# Mutating an antibody Fv against a Deinococcus lysozyme inhibitor domain

The target was a C-type lysozyme inhibitor domain-containing protein from Deinococcus.

Target sequence: MKRLTLALATLILGTAQAATPPVQVNYRVYQYTCAGGQNLKVYYVQFGDQPMFAMLDWKGQRHGLAQAISASGARYASLSGPAGARGGLQWWEHQGTATLSTFTGNSTTTTKTLLTGCKTPGR

Starting antibody Fv: VH: EVQLVQSGAEVKKPGESLKISCKGSGYTFTRHSIGWVRQMPGKGLEWMGIILTATGSTRYSPSFQGQVTISADKSITTAYLQWSSLKASDTAMYYCARDDHRRDFDYWGQGTLVTVSS VL: DIVMTQTPLSSPVTLGQPASISCRSSQSLVEDDDDNYVSWLQQRPGQPPRLLIYDNSKRFSGVPDRFSGSGAGTDFTLKISRVEAEDVGVYYCMQGNPEGLTFGGGTKVEIK

This is the structural model for those sequences.
Amino acid sequence: MKRLTLALATLILGTAQAATPPVQVNYRVYQYTCAGGQNLKVYYVQFGDQPMFAMLDWKGQRHGLAQAISASGARYASLSGPAGARGGLQWWEHQGTATLSTFTGNSTTTTKTLLTGCKTPGR
Amino acid sequence: EVQLVQSGAEVKKPGESLKISCKGSGYTFTRHSIGWVRQMPGKGLEWMGIILTATGSTRYSPSFQGQVTISADKSITTAYLQWSSLKASDTAMYYCARDDHRRDFDYWGQGTLVTVSS
Amino acid sequence: DIVMTQTPLSSPVTLGQPASISCRSSQSLVEDDDDNYVSWLQQRPGQPPRLLIYDNSKRFSGVPDRFSGSGAGTDFTLKISRVEAEDVGVYYCMQGNPEGLTFGGGTKVEIK
């Protein structure tokens, strides 16, 4: 009756169990040149159906920015805490040009520009 | 290929609720925002607000804050515009549009005519 | 809030003649950029809007080259080099930033 055991093993019904599917990672890398000739590399990353993320190096530190609501263009933000935005970064990409800013108040509505006129050559 | 298909025309009375839809296809729904635009009869275009479809985060024009609710269901690639209590002044054409970061509103739905009358 | 002022309100033109539509922003959205970012929409009678021009001057896919856009600072222009019957409709400029998006009041182009 070894066949019965094999039939139980084919209860590989567990074979179709909804295991955690692999997270599909899509990313693109762009090299920006900003006003004043400063260069910035930005990685745009999406994990499965998650919102887009941006990663960039600023002042010797790598920052991860999550896509945030924007009325126009693509806005990515890194916040310092739940009640205070101060010191976080904003990357706003609109129509082929981007701006890097820092938040100067507790909300994300008050910014100071760090880099402007950021464009990718050959885009 | 990119299409935004809106729900059909609505005839309503003041005080009734309404939820209209905008179904996106031919692109990755969660990589774009969906905006809503009002056009009153014989008038121009008015931006109402926008939703980041991946997270459900919204932003409203000040004129529409608290007047409507924008939402989305990413499992069926559909955005919604909703009123809890319609007014006669809500009579208008309502468009959804896809926000593309490089081109802004690049694709538009066909519109949903909402008529609110006593 | 940004106000986009379009002129003229109506532009009757003879077929084959040029049309020029102006749009002025109450303030620049380009705070620390030297480029301005205006889009132009066309709405034919009974149709939804469609994108014509983005990034001030770039034609969207399928838009004829008789449409051109230009502008600097707070002043932007859409030109139709030779108006055709299919160009009848209302044209809107559009400008946005992270906080909001604004349309011009529209310019009706019609054949006289």

Every structure and every change in binding described here was predicted by computation, and none was measured.

## The light-chain loops and CDR-H2

The first variant carried L:Glu99Asp (H: and L: mark the binder's heavy and light chains, each numbered sequentially, and unprefixed residues are the target's). This CDR-L3 glutamate only grazed Ala71 and Thr109. Predicted binding stayed level with that of the starting design, which remained the reference, the best design so far. Aspartate grazed the same residues, so shortening the side chain while keeping its charge probably changed little for the target.

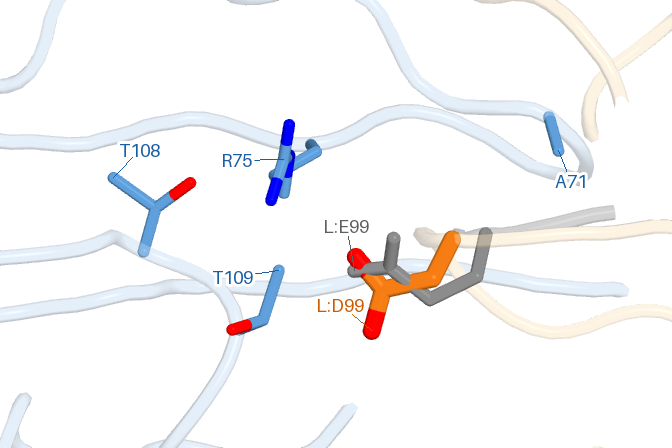
L:Glu99Asp near target Ala71, Arg75, Thr108 and Thr109, with the old side chain in gray, the new one in orange and target residues in blue. Here and below, any dashes link polar atoms that lie close in one sampled model; the text goes by what most predictions agree on, which may be fewer bonds.

H:Leu52Thr replaced a CDR-H2 leucine that lay against Gln67, Ala68 and Ile69. If tested, this variant would be expected to come out far behind the reference, and it was dropped. No reliable model of its complex emerged, so its contacts are unknown. Threonine is shorter, more polar and branched close to the backbone, and it plausibly could not cover the surface that leucine had.

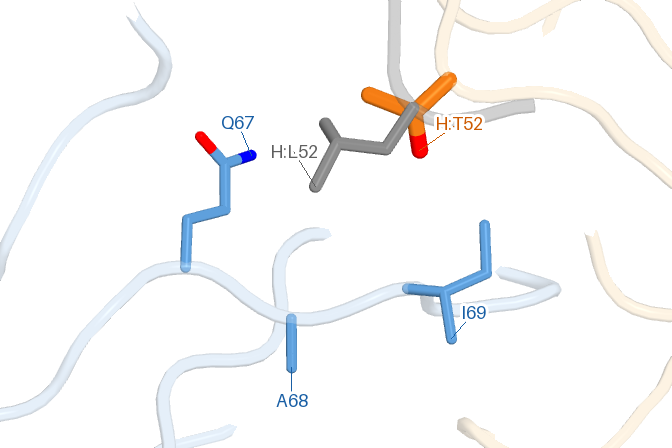
H:Leu52Thr beside target Gln67, Ala68 and Ile69.

In CDR-L1, L:Asp32Leu put a hydrophobic side chain in place of an aspartate resting on Thr116. This binder was predicted to engage the target about as tightly as the reference, which was kept. Leucine found no consistent partner, and H:Leu52 lost its contact with Ala68. The aspartate's contact with Thr116 therefore seemed to be worth little.

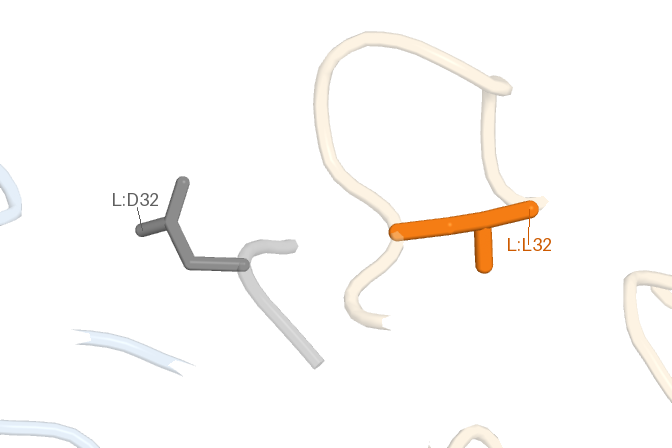
L:Asp32Leu, with the old binder overlaid on the new pose and no target residue near enough to be drawn.

## CDR-H3 and the loops around target Gly73 and Gln95

H:Asp104Ser altered an aspartate that hydrogen-bonded to Ser72, His94 and Gln95 and also pressed against His94. Computed binding held about steady, and the reference was unchanged. Serine kept only the bond to Gln95, while L:Tyr37 lost contact with His94. A carboxylate pays heavily to shed its water, which may explain why a small neutral residue did as well with a sparser network.

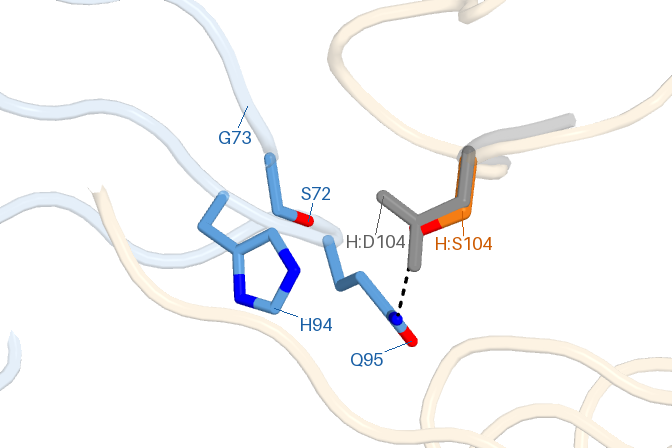
H:Asp104Ser among target Ser72, Gly73, His94 and Gln95.

H:His101Pro changed a residue that sat against Gly73 and Ala74 and shared a backbone-to-backbone hydrogen bond with Gln95. The prediction put this variant ahead, and it became the new reference. Proline preserved those contacts, although L:Tyr37 again lost His94. Having no amide hydrogen, proline can still accept a backbone bond through its carbonyl. No new contact explained the gain, but the compact ring may have held the loop in a shape suited to binding.

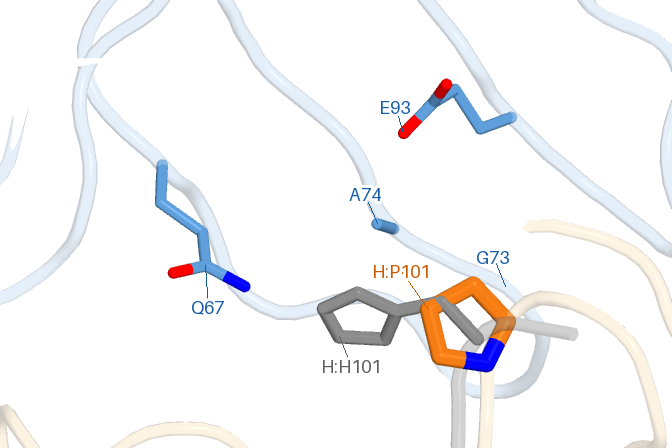
H:His101Pro with target Gln67, Gly73, Ala74 and Glu93.

H:Pro101Leu then exchanged that proline, with its contacts to Gly73, Ala74 and Gln95, for a larger and more flexible residue. The leucine variant was modelled as binding less tightly than the reference, so proline stayed. Leucine kept the contacts and also reached Glu93, and H:Asp99 gained a hydrogen bond to the Gly73 backbone. However, H:Leu52 no longer lay against Ile69, nor L:Asp55 against Gln95. Lost rigidity or disturbed packing elsewhere probably outweighed the additions.

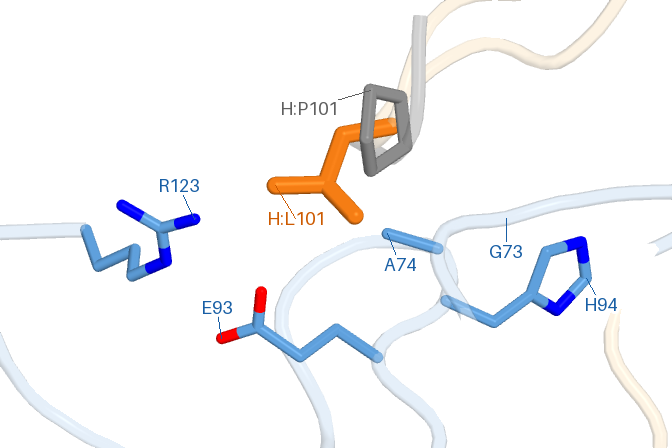
H:Pro101Leu with target Gly73, Ala74, Glu93, His94 and Arg123.

H:Thr58Val/H:Asp104His combined a mutation in CDR-H2, where threonine brushed Ile69, with another at the aspartate bonded to Ser72, His94 and Gln95. Predicted binding dropped sharply, and neither mutation was kept. Valine still brushed Ile69, while histidine retained the hydrogen bonds and pressed against His94 and Gln95. H:Arg59 also met Ile69, and L:Tyr37 regained His94. These richer contacts did not explain the loss. Histidine may have been too bulky for a site that accepted aspartate and serine, but its effect could not be separated from the valine's.

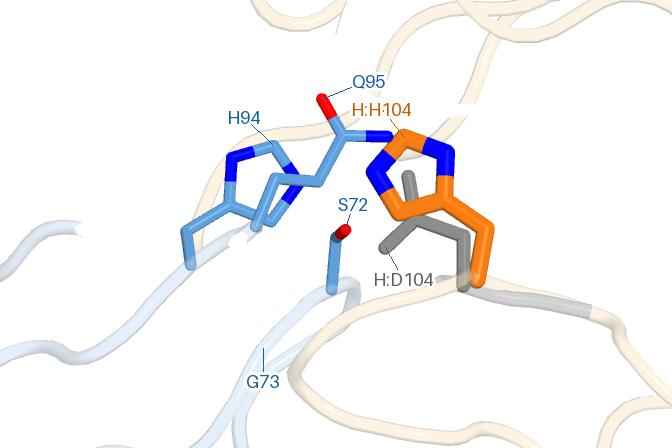
H:Asp104His among target Ser72, Gly73, His94 and Gln95.

## CDR-L1 and CDR-L3

L:Asp35Asn/L:Gly100Thr changed residues that, in the reference, made only glancing contact with Thr97 and Ala71, respectively. In a test, this variant would be expected to finish ahead, and both mutations joined H:Pro101 in the new reference. Asparagine skimmed Thr97 and Thr116, and threonine skimmed Ala71. The clearer change was next door, where L:Glu99 formed a salt bridge with Arg75. Replacing a flexible glycine might have positioned that glutamate, or removing a charge from the acidic CDR-L1 might have helped. Neither mutation was tried alone, so the credit belonged to the pair.

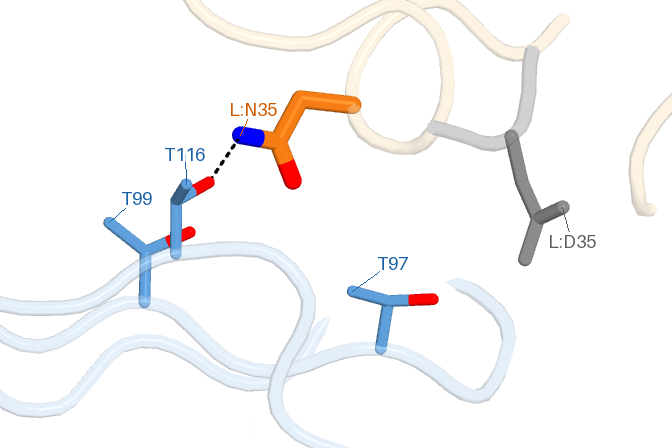
L:Asp35Asn near target Thr97, Thr99 and Thr116, with the old binder overlaid on the new pose.

L:Tyr37His replaced a tyrosine that leaned on Gln95 and Thr97 and hydrogen-bonded to the latter. The resulting binder was predicted to hold the target more tightly than the reference and took its place. Histidine kept only the packing against Gln95, so the contacts alone did not account for the improvement. A smaller polar ring may have fitted more comfortably beside this polar loop.

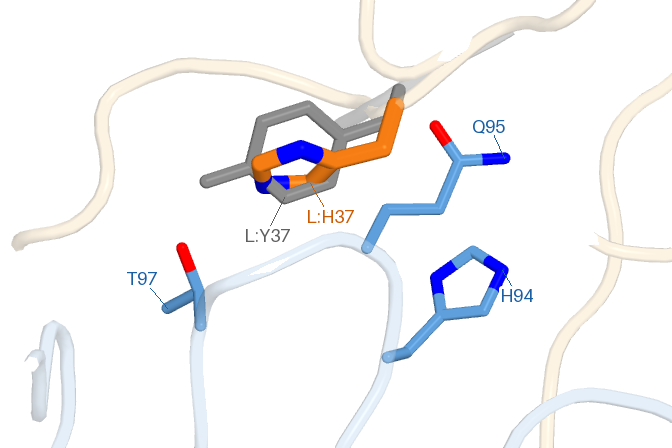
L:Tyr37His beside target His94, Gln95 and Thr97.

Nearby, L:Ser39Arg introduced a long, charged side chain where serine hydrogen-bonded to Gln95. Modelled binding fell steeply, and serine was retained. Arginine bonded to His94 and Gln95 and lay against Gln95. H:Asp104 lost its own bond to Gln95 and gained one to the Gly73 backbone, while L:Asp32 bonded to Thr113. The likely cost was forcing bulk and a positive charge into the closely surrounded space about Gln95.

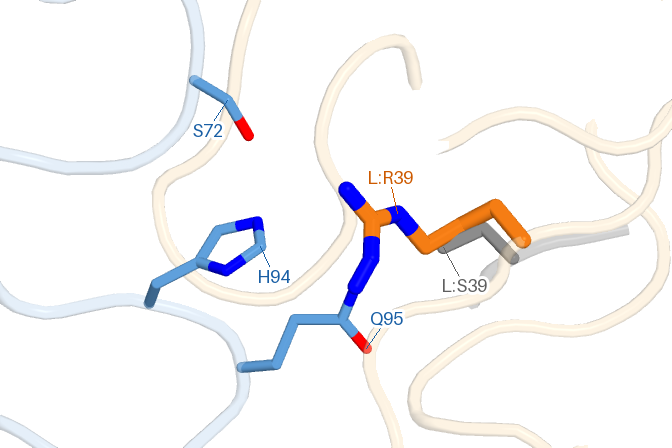
L:Ser39Arg with target Ser72, His94 and Gln95.

L:Gly96His added a ring to a CDR-L3 position that lightly touched Ser72, Trp92 and His94. The computation placed this variant far behind the reference, and it was set aside. Histidine bonded to Ser72 and pressed on Ser72 and His94. H:Asp99 gained contacts with Ser72 and the Gly73 backbone, and L:Asp32 bonded to the Gly117 backbone. However, the backbone-to-backbone hydrogen bond between L:Asn97 and Ser72 disappeared. Glycine probably left room for the main chains to approach each other, and the new side-chain contacts seemed a poor substitute.

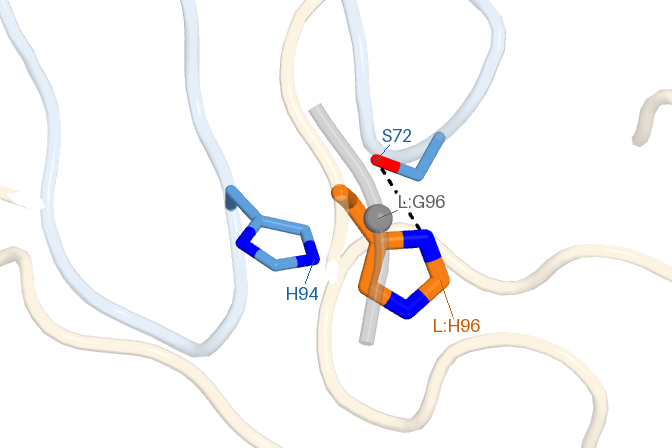
L:Gly96His beside target Ser72 and His94.

## Around target Ser72 and Gln95

H:Asp99Asn removed the charge from a CDR-H3 residue in faint contact with Ala71, Ser72 and Gly73. This binder was expected to engage the target about as tightly as the reference, which stood. Asparagine made the same faint contacts, and L:Asp32 came away from Thr116. The charge at this position apparently mattered little.

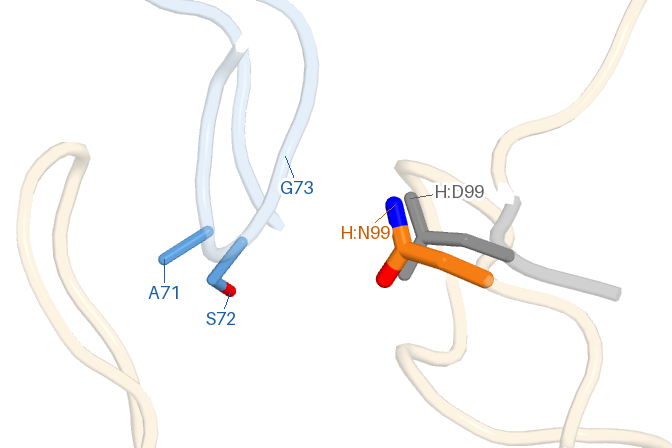
H:Asp99Asn near target Ala71, Ser72 and Gly73.

L:Tyr54Phe took the hydroxyl off a framework tyrosine that only just reached Gln95. Predicted binding stayed level, and the mutation was not carried forward. Phenylalanine touched Gln95 just as lightly, suggesting that the hydroxyl had contributed little to the interface.

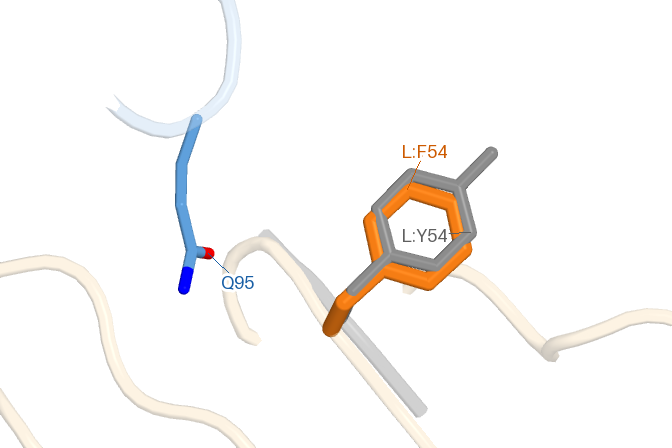
L:Tyr54Phe near target Gln95.

H:Asp104Trp/L:Gly96Tyr placed large aromatic rings at the aspartate bonded to Ser72, His94 and Gln95 and at the glycine bordering Ser72, Trp92 and His94. If tested, this variant would be expected to trail the reference by a wide margin, and it was discarded. Its complex could not be modelled with confidence. Crowding around Ser72 and His94 was a plausible cause. Given how histidine had fared in place of L:Gly96, tyrosine alone might have been enough, but neither mutation was isolated.

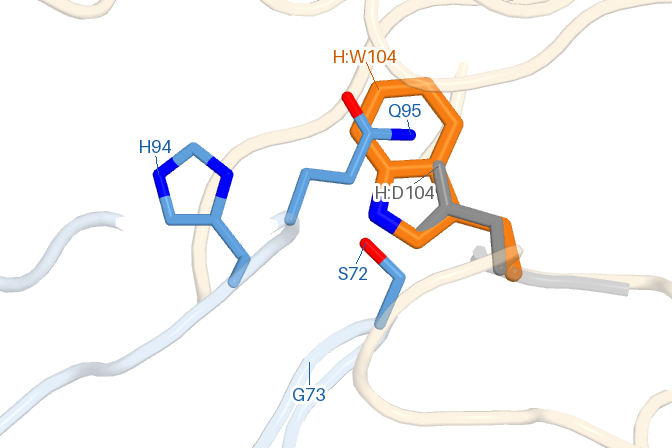
H:Asp104Trp among target Ser72, Gly73, His94 and Gln95.

## The whole interface

The best design carried H:His101Pro/L:Asp35Asn/L:Tyr37His/L:Gly100Thr. It was predicted to bind far better than the starting Fv, and its interface was modelled with confidence.

Final design: VH: EVQLVQSGAEVKKPGESLKISCKGSGYTFTRHSIGWVRQMPGKGLEWMGIILTATGSTRYSPSFQGQVTISADKSITTAYLQWSSLKASDTAMYYCARDDPRRDFDYWGQGTLVTVSS VL: DIVMTQTPLSSPVTLGQPASISCRSSQSLVEDDDNNHVSWLQQRPGQPPRLLIYDNSKRFSGVPDRFSGSGAGTDFTLKISRVEAEDVGVYYCMQGNPETLTFGGGTKVEIK

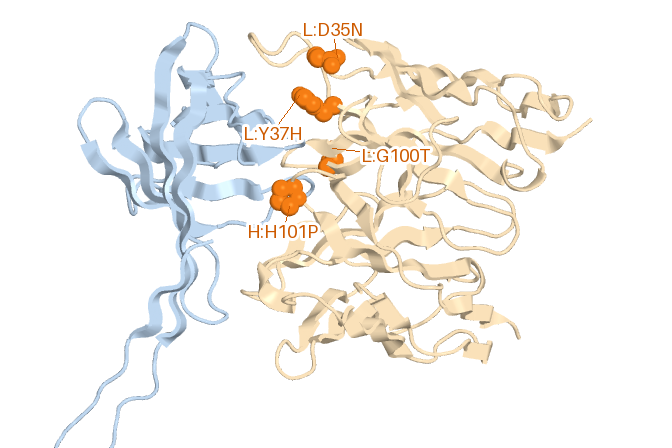
The final complex, with the target in pale blue, the binder in pale orange and the side chains that differ from the start as orange spheres.

The predictions favored a binder that fitted closely around the target's Ala71 to Ala74 stretch and its Gln95 loop. Main-chain hydrogen bonds joined L:Pro98 to Ala71, L:Asn97 to Ser72 and H:Pro101 to Gln95, and proline was preferred over both histidine and leucine at H:101. Around Gln95, the favored side chains were polar and modest in size: histidine at L:37, serine at L:39, and aspartate or serine at H:104. Glycine at L:96 appeared to leave necessary space.

Beside this polar center, the models preferred hydrophobic leucine to threonine at H:52. H:Ile50 and H:Trp47 together covered Ile69 and Ala71, although neither was varied. L:Asn35 and L:Thr100 were favored as a pair, which came with a salt bridge from L:Glu99 to Arg75. The substitutions tried at L:32, L:54 and H:99 made little difference, as did shortening L:Glu99 before that bridge had formed.

The predictions argued against arginine at L:39, against rings at L:96 and, less certainly because they came only in paired mutations, against rings at H:104. Several bulkier variants gained contacts while losing predicted affinity, so the models favored side chains that fitted the available space and left the backbone pairing intact.